# Editing a minibinder against an HxlR family regulator

The target is an HxlR family transcriptional regulator from Paenibacillus. Its binding site spans helices, strands and loops, mixing lysines and arginines with polar and hydrophobic side chains.

Target sequence: MSLPKKTFLCEKELTISVISGKWKPMILWYLGQQETRRFCELKKMLLPVTQKILTNQLRELEEDLLIHREVYPVYPAKVEYSLTEHGKSIIPILEMMKKWGDNYKQSVVGYEVEIKDPNWEQIAEQS

Starting binder, 63 residues: DDEDDDELIDQILMRLEDYAAFNPAVRELYRRIRRAKRRGERDDDFDDDLEVAIWYLEKYFDF

In silico complex, binder last:
Amino acid sequence: MSLPKKTFLCEKELTISVISGKWKPMILWYLGQQETRRFCELKKMLLPVTQKILTNQLRELEEDLLIHREVYPVYPAKVEYSLTEHGKSIIPILEMMKKWGDNYKQSVVGYEVEIKDPNWEQIAEQS
Amino acid sequence: DDEDDDELIDQILMRLEDYAAFNPAVRELYRRIRRAKRRGERDDDFDDDLEVAIWYLEKYFDF
Repeated sequence: MSLPKKTFLCEKELTISVISGKWKPMILWYLGQQETRRFCELKKMLLPVTQKILTNQLRELEEDLLIHREVYPVYPAKVEYSLTEHGKSIIPILEMMKKWGDNYKQSVVGYEVEIKDPNWEQIAEQS
Repeated sequence: DDEDDDELIDQILMRLEDYAAFNPAVRELYRRIRRAKRRGERDDDFDDDLEVAIWYLEKYFDF
């Protein structure tokens, strides 16, 4: 069975295609903080995300082999997500992106920067 | 937000109803989601129930 061909200008474009957007970096980040997370847990962490949007984003990440979905369909039903090895390998990239952003916001002029979720360590201590 | 998901919930319920006769777990899931929608009970269990429902529909349809 052959896979469809996708063409990119460079490897950076491939990386961006896989992890970019409003939701995917944060989904991957939150899944990197603990072994598994329930769908409802992710939804609450990412509000105001809708069920439709979150489901679609998670589907794309699964298709790109970055996350694993485990379904428990018998009552009480739940859906759990975790990072694959590929997904785990992206976490250091997200850490560098955060570090760059932390430094960049200190140098920005002309507008004020507000960070709503300033770091994962504060979230972990609150839970 | 909730209004965007209302359309999704209605689509899910309509499609689940078609399969409830063939699978007791789907029938129970359909009834739970329908009940929660009518009562406006959109808690963690409802969110996971919807996601499991989507999984069933994907398994049997191109949902």

The binder lays its third helix across the site, from the target's Arg38 and Lys44, past Phe39 and Val79, to Arg59 and Arg69. Its first helix meets target Gln51 and Lys52, and its second reaches Tyr75. All structures and outcomes here are computed, not measured.

Each mutant is built on the best design so far, called the reference. Edited residues always belong to the binder, and the partners they touch belong to the target.

Mutant 1 puts glutamate in place of Asp1 and tyrosine in place of Asp5, Arg32 and Asp47. Asp1 grazes Pro48 and Thr50, Asp5 hydrogen-bonds to the backbone of target Gln51 and Lys52, Arg32 rests on Tyr75, and Asp47 forms a salt bridge with Lys43. Here's the takeaway: predicted binding deteriorates sharply. No reliable pose emerges, so whether lost polar bonds or added bulk is responsible stays open.

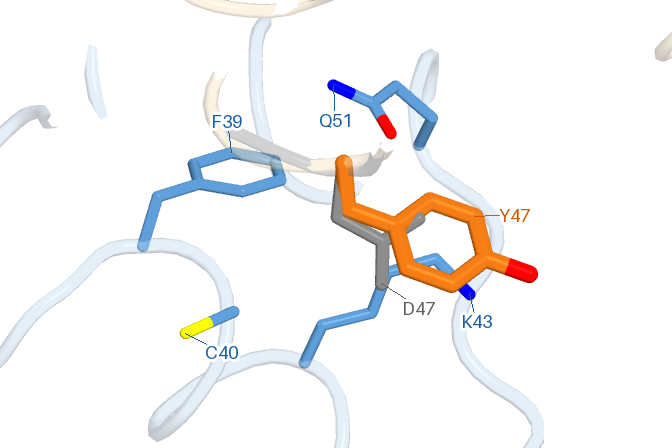
Tyrosine (orange) in place of Asp47 (gray), with target Phe39, Cys40, Lys43 and Gln51 in blue. Dashes in these pictures mark polar contacts in a single prediction; the description keeps to bonds found in a majority of the models.

Mutant 2 has glutamate in place of Asp45 and serine in place of Asp47, both in the third helix. Asp45 just brushes Arg38, while Asp47 lies against Phe39, Cys40 and Lys43. This is likely a better binder, and it becomes the reference. Glu45 reaches Tyr75, and Ser47 gives up the salt bridge but keeps Phe39 and a backbone hydrogen bond to target Gln51. Glutamate's extra length may help, though neither edit is tested alone.

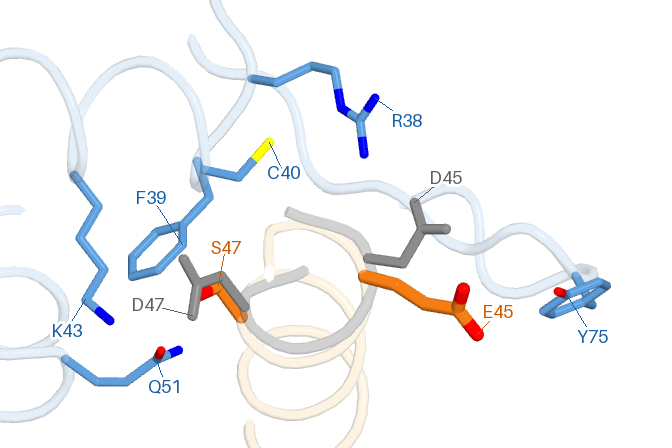
Serine in place of Asp47 and glutamate in place of Asp45, with target Arg38, Phe39, Lys43 and Tyr75.

Mutant 3 carries aspartate in place of Leu50 and glutamine in place of Glu51. Leu50 leans on target Gln51, while Glu51 sits against Phe39 and Val79 and hydrogen-bonds to target Gln51, Thr55 and Tyr81. With these edits in place, the target is predicted to be engaged far worse than by the reference. The pose is uncertain, but a charge at position 50 could be costly where leucine offers nonpolar packing.

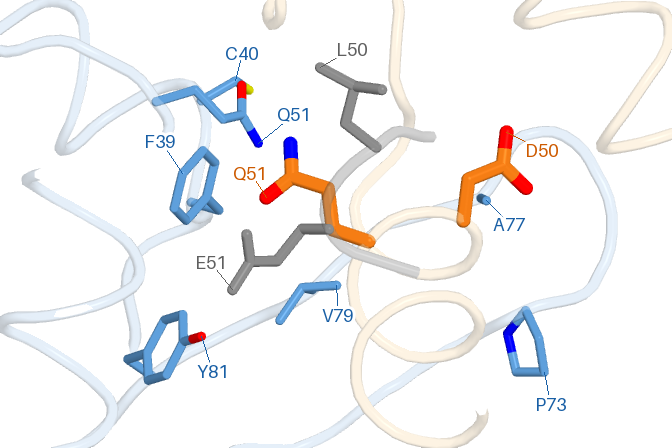
Glutamine in place of Glu51 and aspartate in place of Leu50, laid onto the reference pose beside target Phe39, Gln51 and Val79.

Mutant 4 brings glycine in place of Asp48, aspartate in place of Glu51, leucine in place of Ile54 and glutamine in place of Glu58. Asp48 pairs with Arg38, Glu51 and Ile54 touch Thr55, and Glu58 pairs with Arg59 and Arg69. For this mutant, the predicted strength of binding shrinks greatly, and the binder cannot be placed reliably. Two arginine-binding acids disappear together, and glycine may also loosen the helix.

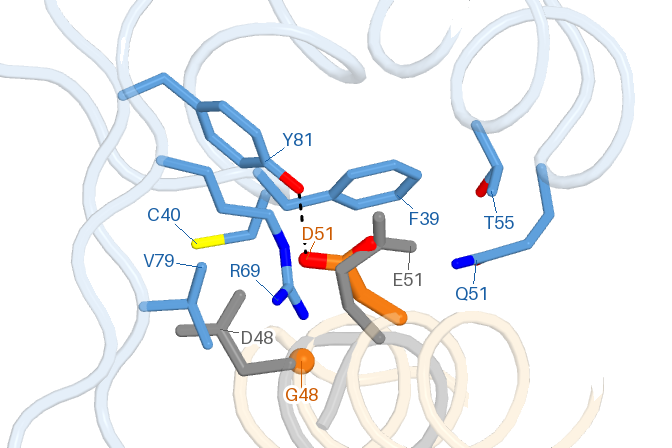
Aspartate in place of Glu51 and glycine in place of Asp48, with target Phe39, Cys40, Thr55 and Tyr81.

Mutant 5 uses histidine in place of Asp5 and tyrosine in place of Glu51. Asp5 bonds to the target's backbone, and Glu51 to side chains including Thr55 and Tyr81. The takeaway for this pair: modelled binding deteriorates severely, with no dependable pose. Rings may fit poorly where smaller side chains make close hydrogen bonds.

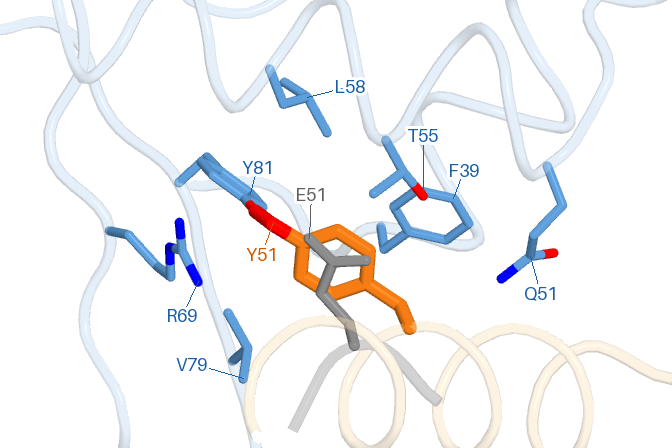
Tyrosine in place of Glu51, among target Phe39, Thr55, Val79 and Tyr81.

Mutant 6 has isoleucine in place of Arg32, which lies on Tyr75, and glutamine in place of Glu58, which bridges Arg59 and Arg69. These edits likely make a poorer binder than the reference. Ile32 still meets Tyr75, but Gln58 only skims the arginines. Losing those salt bridges is the plausible cause, although the isoleucine could contribute.

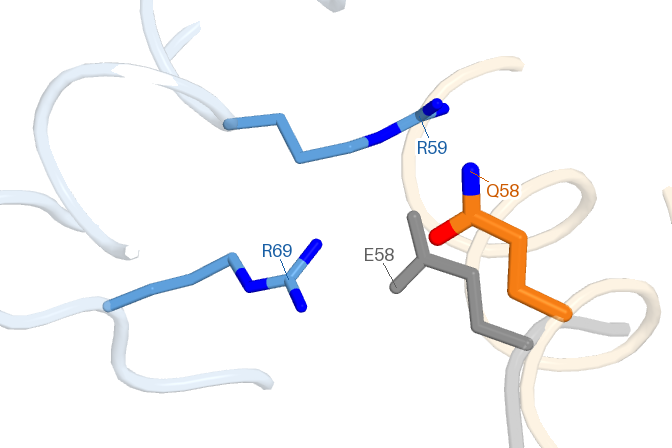
Glutamine in place of Glu58, beside target Arg59 and Arg69.

Mutant 7 combines serine in place of Asp5, tyrosine in place of Asp44, leucine in place of Ser47 and phenylalanine in place of Glu51. Asp5 holds the target's backbone, Asp44 pairs with Lys44, and Ser47 and Glu51 both touch Phe39. With these in place, the target is expected to be engaged much worse. No trustworthy pose results, perhaps because three bulkier residues crowd the third helix's binding face.

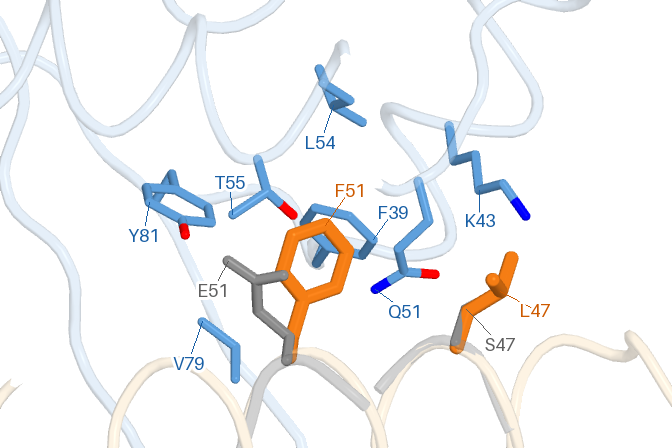
Phenylalanine in place of Glu51 and leucine in place of Ser47, laid onto the reference pose near target Phe39, Lys43 and Thr55.

Mutant 8 puts glutamate in place of Asp5, isoleucine in place of Asp44, phenylalanine in place of Glu51 and glutamine in place of Glu58. The old residues' partners include the Lys52 backbone, Lys44, Thr55 and Arg59, respectively. The computed strength of binding shrinks steeply, leaving the pose unresolved. Phenylalanine cannot supply glutamate's hydrogen bonds, but the charges removed at 44 and 58 may matter too.

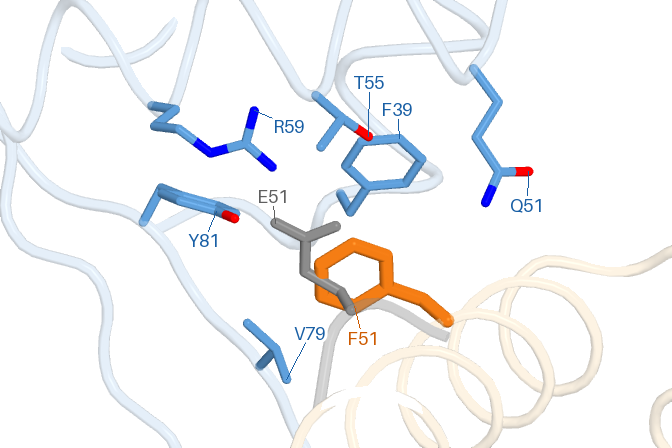
Phenylalanine in place of Glu51, with target Phe39, Thr55, Arg59 and Tyr81.

Mutant 9 sets tyrosine in place of both Asp44, which touches Cys40 and Lys44, and Glu51, which nestles against Phe39, Thr55 and Val79. Here's the takeaway for the two tyrosines: predicted binding deteriorates heavily, without a credible pose. Every mutant with a ring at position 51 has fared this way, suggesting limited room, though that edit never comes alone.

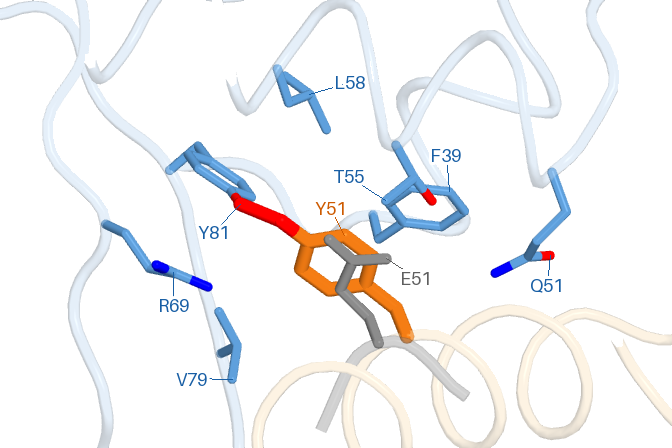
Tyrosine in place of Glu51, with target Phe39, Leu58, Arg69 and Val79.

Mutant 10 has leucine in place of Asp48 and tyrosine in place of Leu50. Asp48 engages Arg38 and the Cys40 backbone, and Leu50 contacts target Gln51. The result is likely a far poorer binder than the reference. Its placement is too uncertain to read contacts from, but leucine's inability to make either of aspartate's polar bonds is a possible reason.

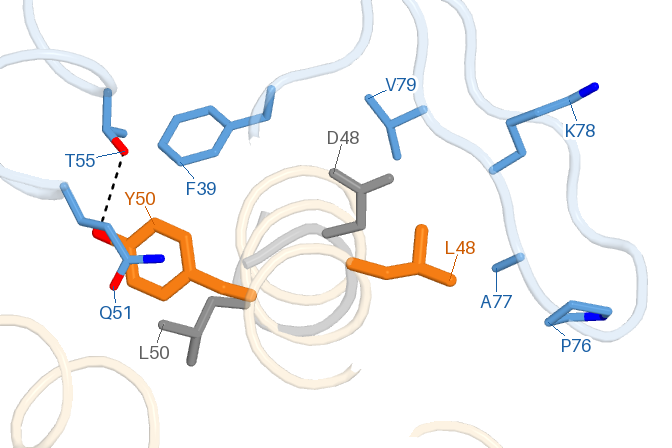
Leucine in place of Asp48 and tyrosine in place of Leu50, with target Phe39, Gln51, Lys78 and Val79.

Mutant 11 carries glutamate in place of Asp48, the partner of Arg38, Cys40 and Lys78, and glutamine in place of Glu51, which bonds to target Gln51, Thr55 and Tyr81. With these in place, the target is predicted to be engaged better, making this the new reference. Glu48 keeps its partners and adds a hydrogen bond to the Val79 backbone, probably through its longer reach. Binder Gln51 retains the bonds to target Gln51 and Thr55, and binder Ser47 gains bonds to target Lys43 and Gln51, while some packing on target Lys44, Thr55 and Val71 is lost. Since glutamine is tolerated here, Asp50 looks the likelier culprit in mutant 3.

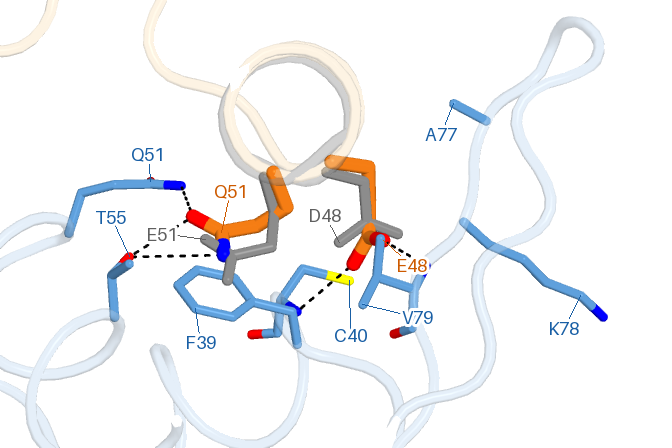
Glutamate in place of Asp48 and glutamine in place of Glu51, with target Phe39, Cys40, Thr55 and Val79.

Mutant 12 edits the first helix, with phenylalanine in place of Leu8 and glycine in place of Ala20. Leu8 rests on target Gln51 and Lys52, and Ala20 has no lasting contact. The predicted strength of binding persists, so the reference stays. Phe8 also reaches Thr55, but binder Ser47 and Gln51 lose hydrogen bonds, which may offset the extra packing.

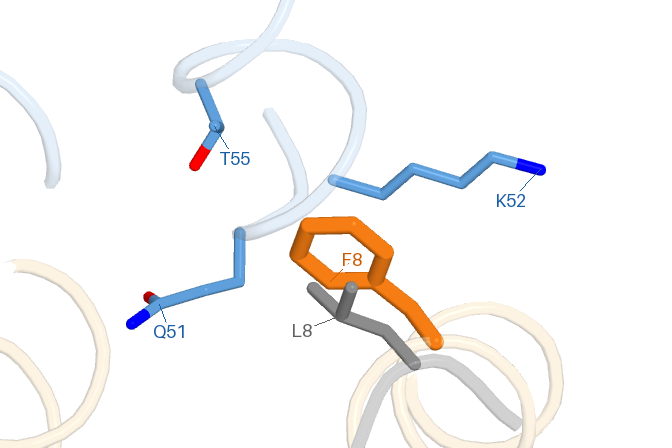
Phenylalanine in place of Leu8, beside target Gln51, Lys52 and Thr55.

Mutant 13 brings asparagine in place of Asp4, tyrosine in place of Asp49, proline in place of Leu50 and alanine in place of Ile54. Leu50 lies against target Gln51, while Asp4 only grazes Lys52, Asp49 skims Ala77, and Ile54 brushes Thr55 and Arg59. The takeaway: computed binding deteriorates drastically, with no settled pose. Proline interrupts helical hydrogen bonding, so it may distort the main binding helix.

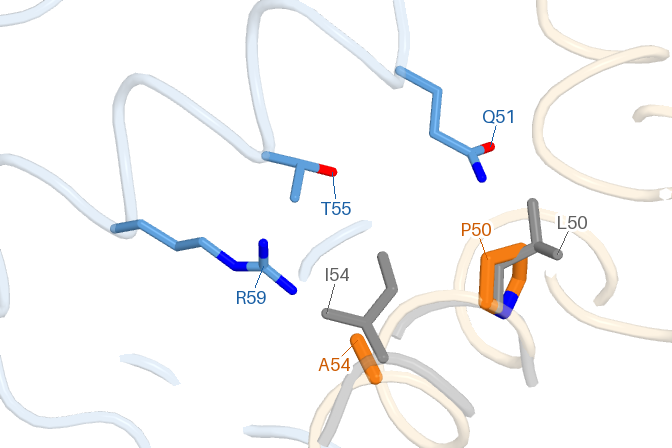
Proline in place of Leu50 and alanine in place of Ile54, with target Gln51, Thr55 and Arg59.

Mutant 14 has arginine in place of Glu3, which has no steady partner, and glutamine in place of Glu48, which pairs with Arg38. This is likely a much poorer binder than the reference. Gln48 still bonds to the target's backbone but loses the salt bridge, and binder Ser47 and Gln51 also shed hydrogen bonds. Charge at 48 probably matters, although Arg3, itself without stable contacts, could be repelled by this basic site.

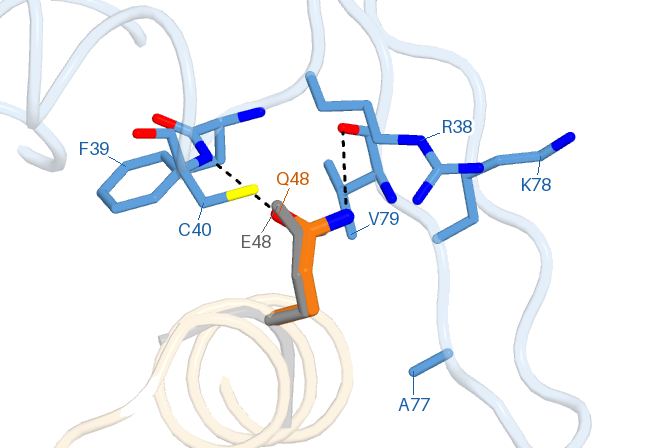
Glutamine in place of Glu48, with target Arg38, Phe39, Cys40 and Val79.

Mutant 15 combines phenylalanine in place of Leu8, arginine in place of Gln11, glutamate in place of Ala25 and alanine in place of Phe61. Only Leu8 consistently touches the target, at Gln51 and Lys52. With all four in place, the target is predicted to be engaged better, and this becomes the reference. Phe8 again adds Thr55, the other three stay out of steady contact, and binder Ser47 loses its bond to Lys43. Since Phe8 brings no net gain in mutant 12, the contacts do not fully explain this one.

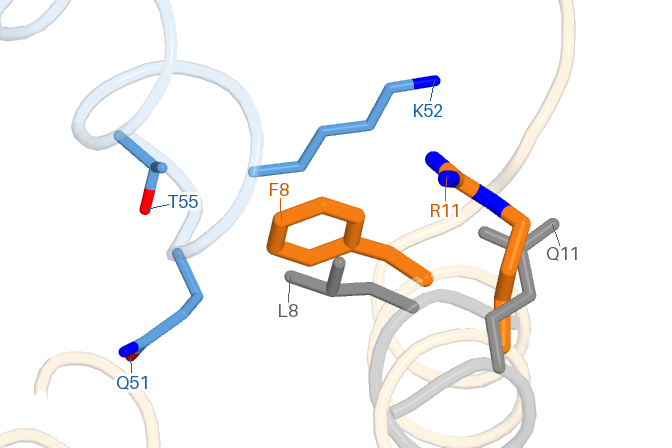
Phenylalanine in place of Leu8 and arginine in place of Gln11, with target Gln51, Lys52 and Thr55.

Mutant 16 puts arginine in place of Glu17, which lacks a regular contact, and aspartate in place of Ser47, which touches Phe39 and bonds to target Gln51. The expected strength of binding persists, and the reference is unchanged. Asp47 restores the Lys43 salt bridge but gives up the bonds to target Gln51, apparently an even trade. Arg17 finds no steady partner.

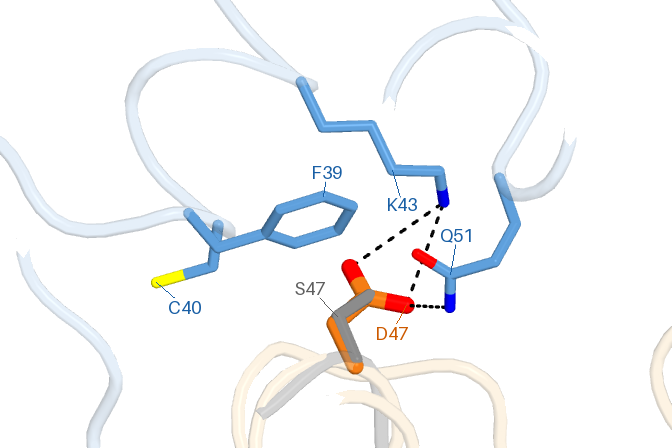
Aspartate in place of Ser47, with target Phe39, Cys40, Lys43 and Gln51.

The best design overall is mutant 15, predicted to bind far better than the start. It carries Glu45 and Ser47 from mutant 2, Glu48 and Gln51 from mutant 11, and its own Phe8, Arg11, Glu25 and Ala61.

Final sequence: DDEDDDEFIDRILMRLEDYAAFNPEVRELYRRIRRAKRRGERDDEFSEDLQVAIWYLEKYADF

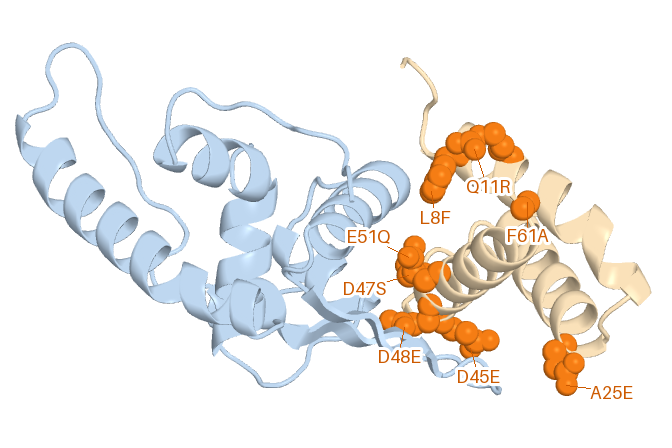
The whole final complex, with the target pale blue, the binder pale orange and side chains that differ from the start as orange spheres.

For this target, the predictions favor a helix that presents acids to the site's basic residues. Binder Glu48 pairs with target Arg38 while bonding to the backbone of Cys40 and Val79, binder Glu58 bridges target Arg59 and Arg69, and binder Asp44 meets target Lys44. Binder position 51 suits glutamine or glutamate, which can both lie against target Phe39 and hydrogen-bond to Thr55. Position 47 accepts a small polar residue, serine or aspartate.

The favored design also keeps binder Leu50, Val52, Ile54 and Trp55 as nonpolar cover for target Gln51, Thr55, Val71, Pro73 and Ala77. On the first helix, Asp5 holds the target's backbone, and leucine or phenylalanine at position 8 packs nearby.

The predictions argue against neutralizing positions 48 or 58, putting an aromatic ring at 51 or bulk at 47, and replacing Leu50 with aspartate, tyrosine or proline. Each of these warnings is inferred from edits made in combination.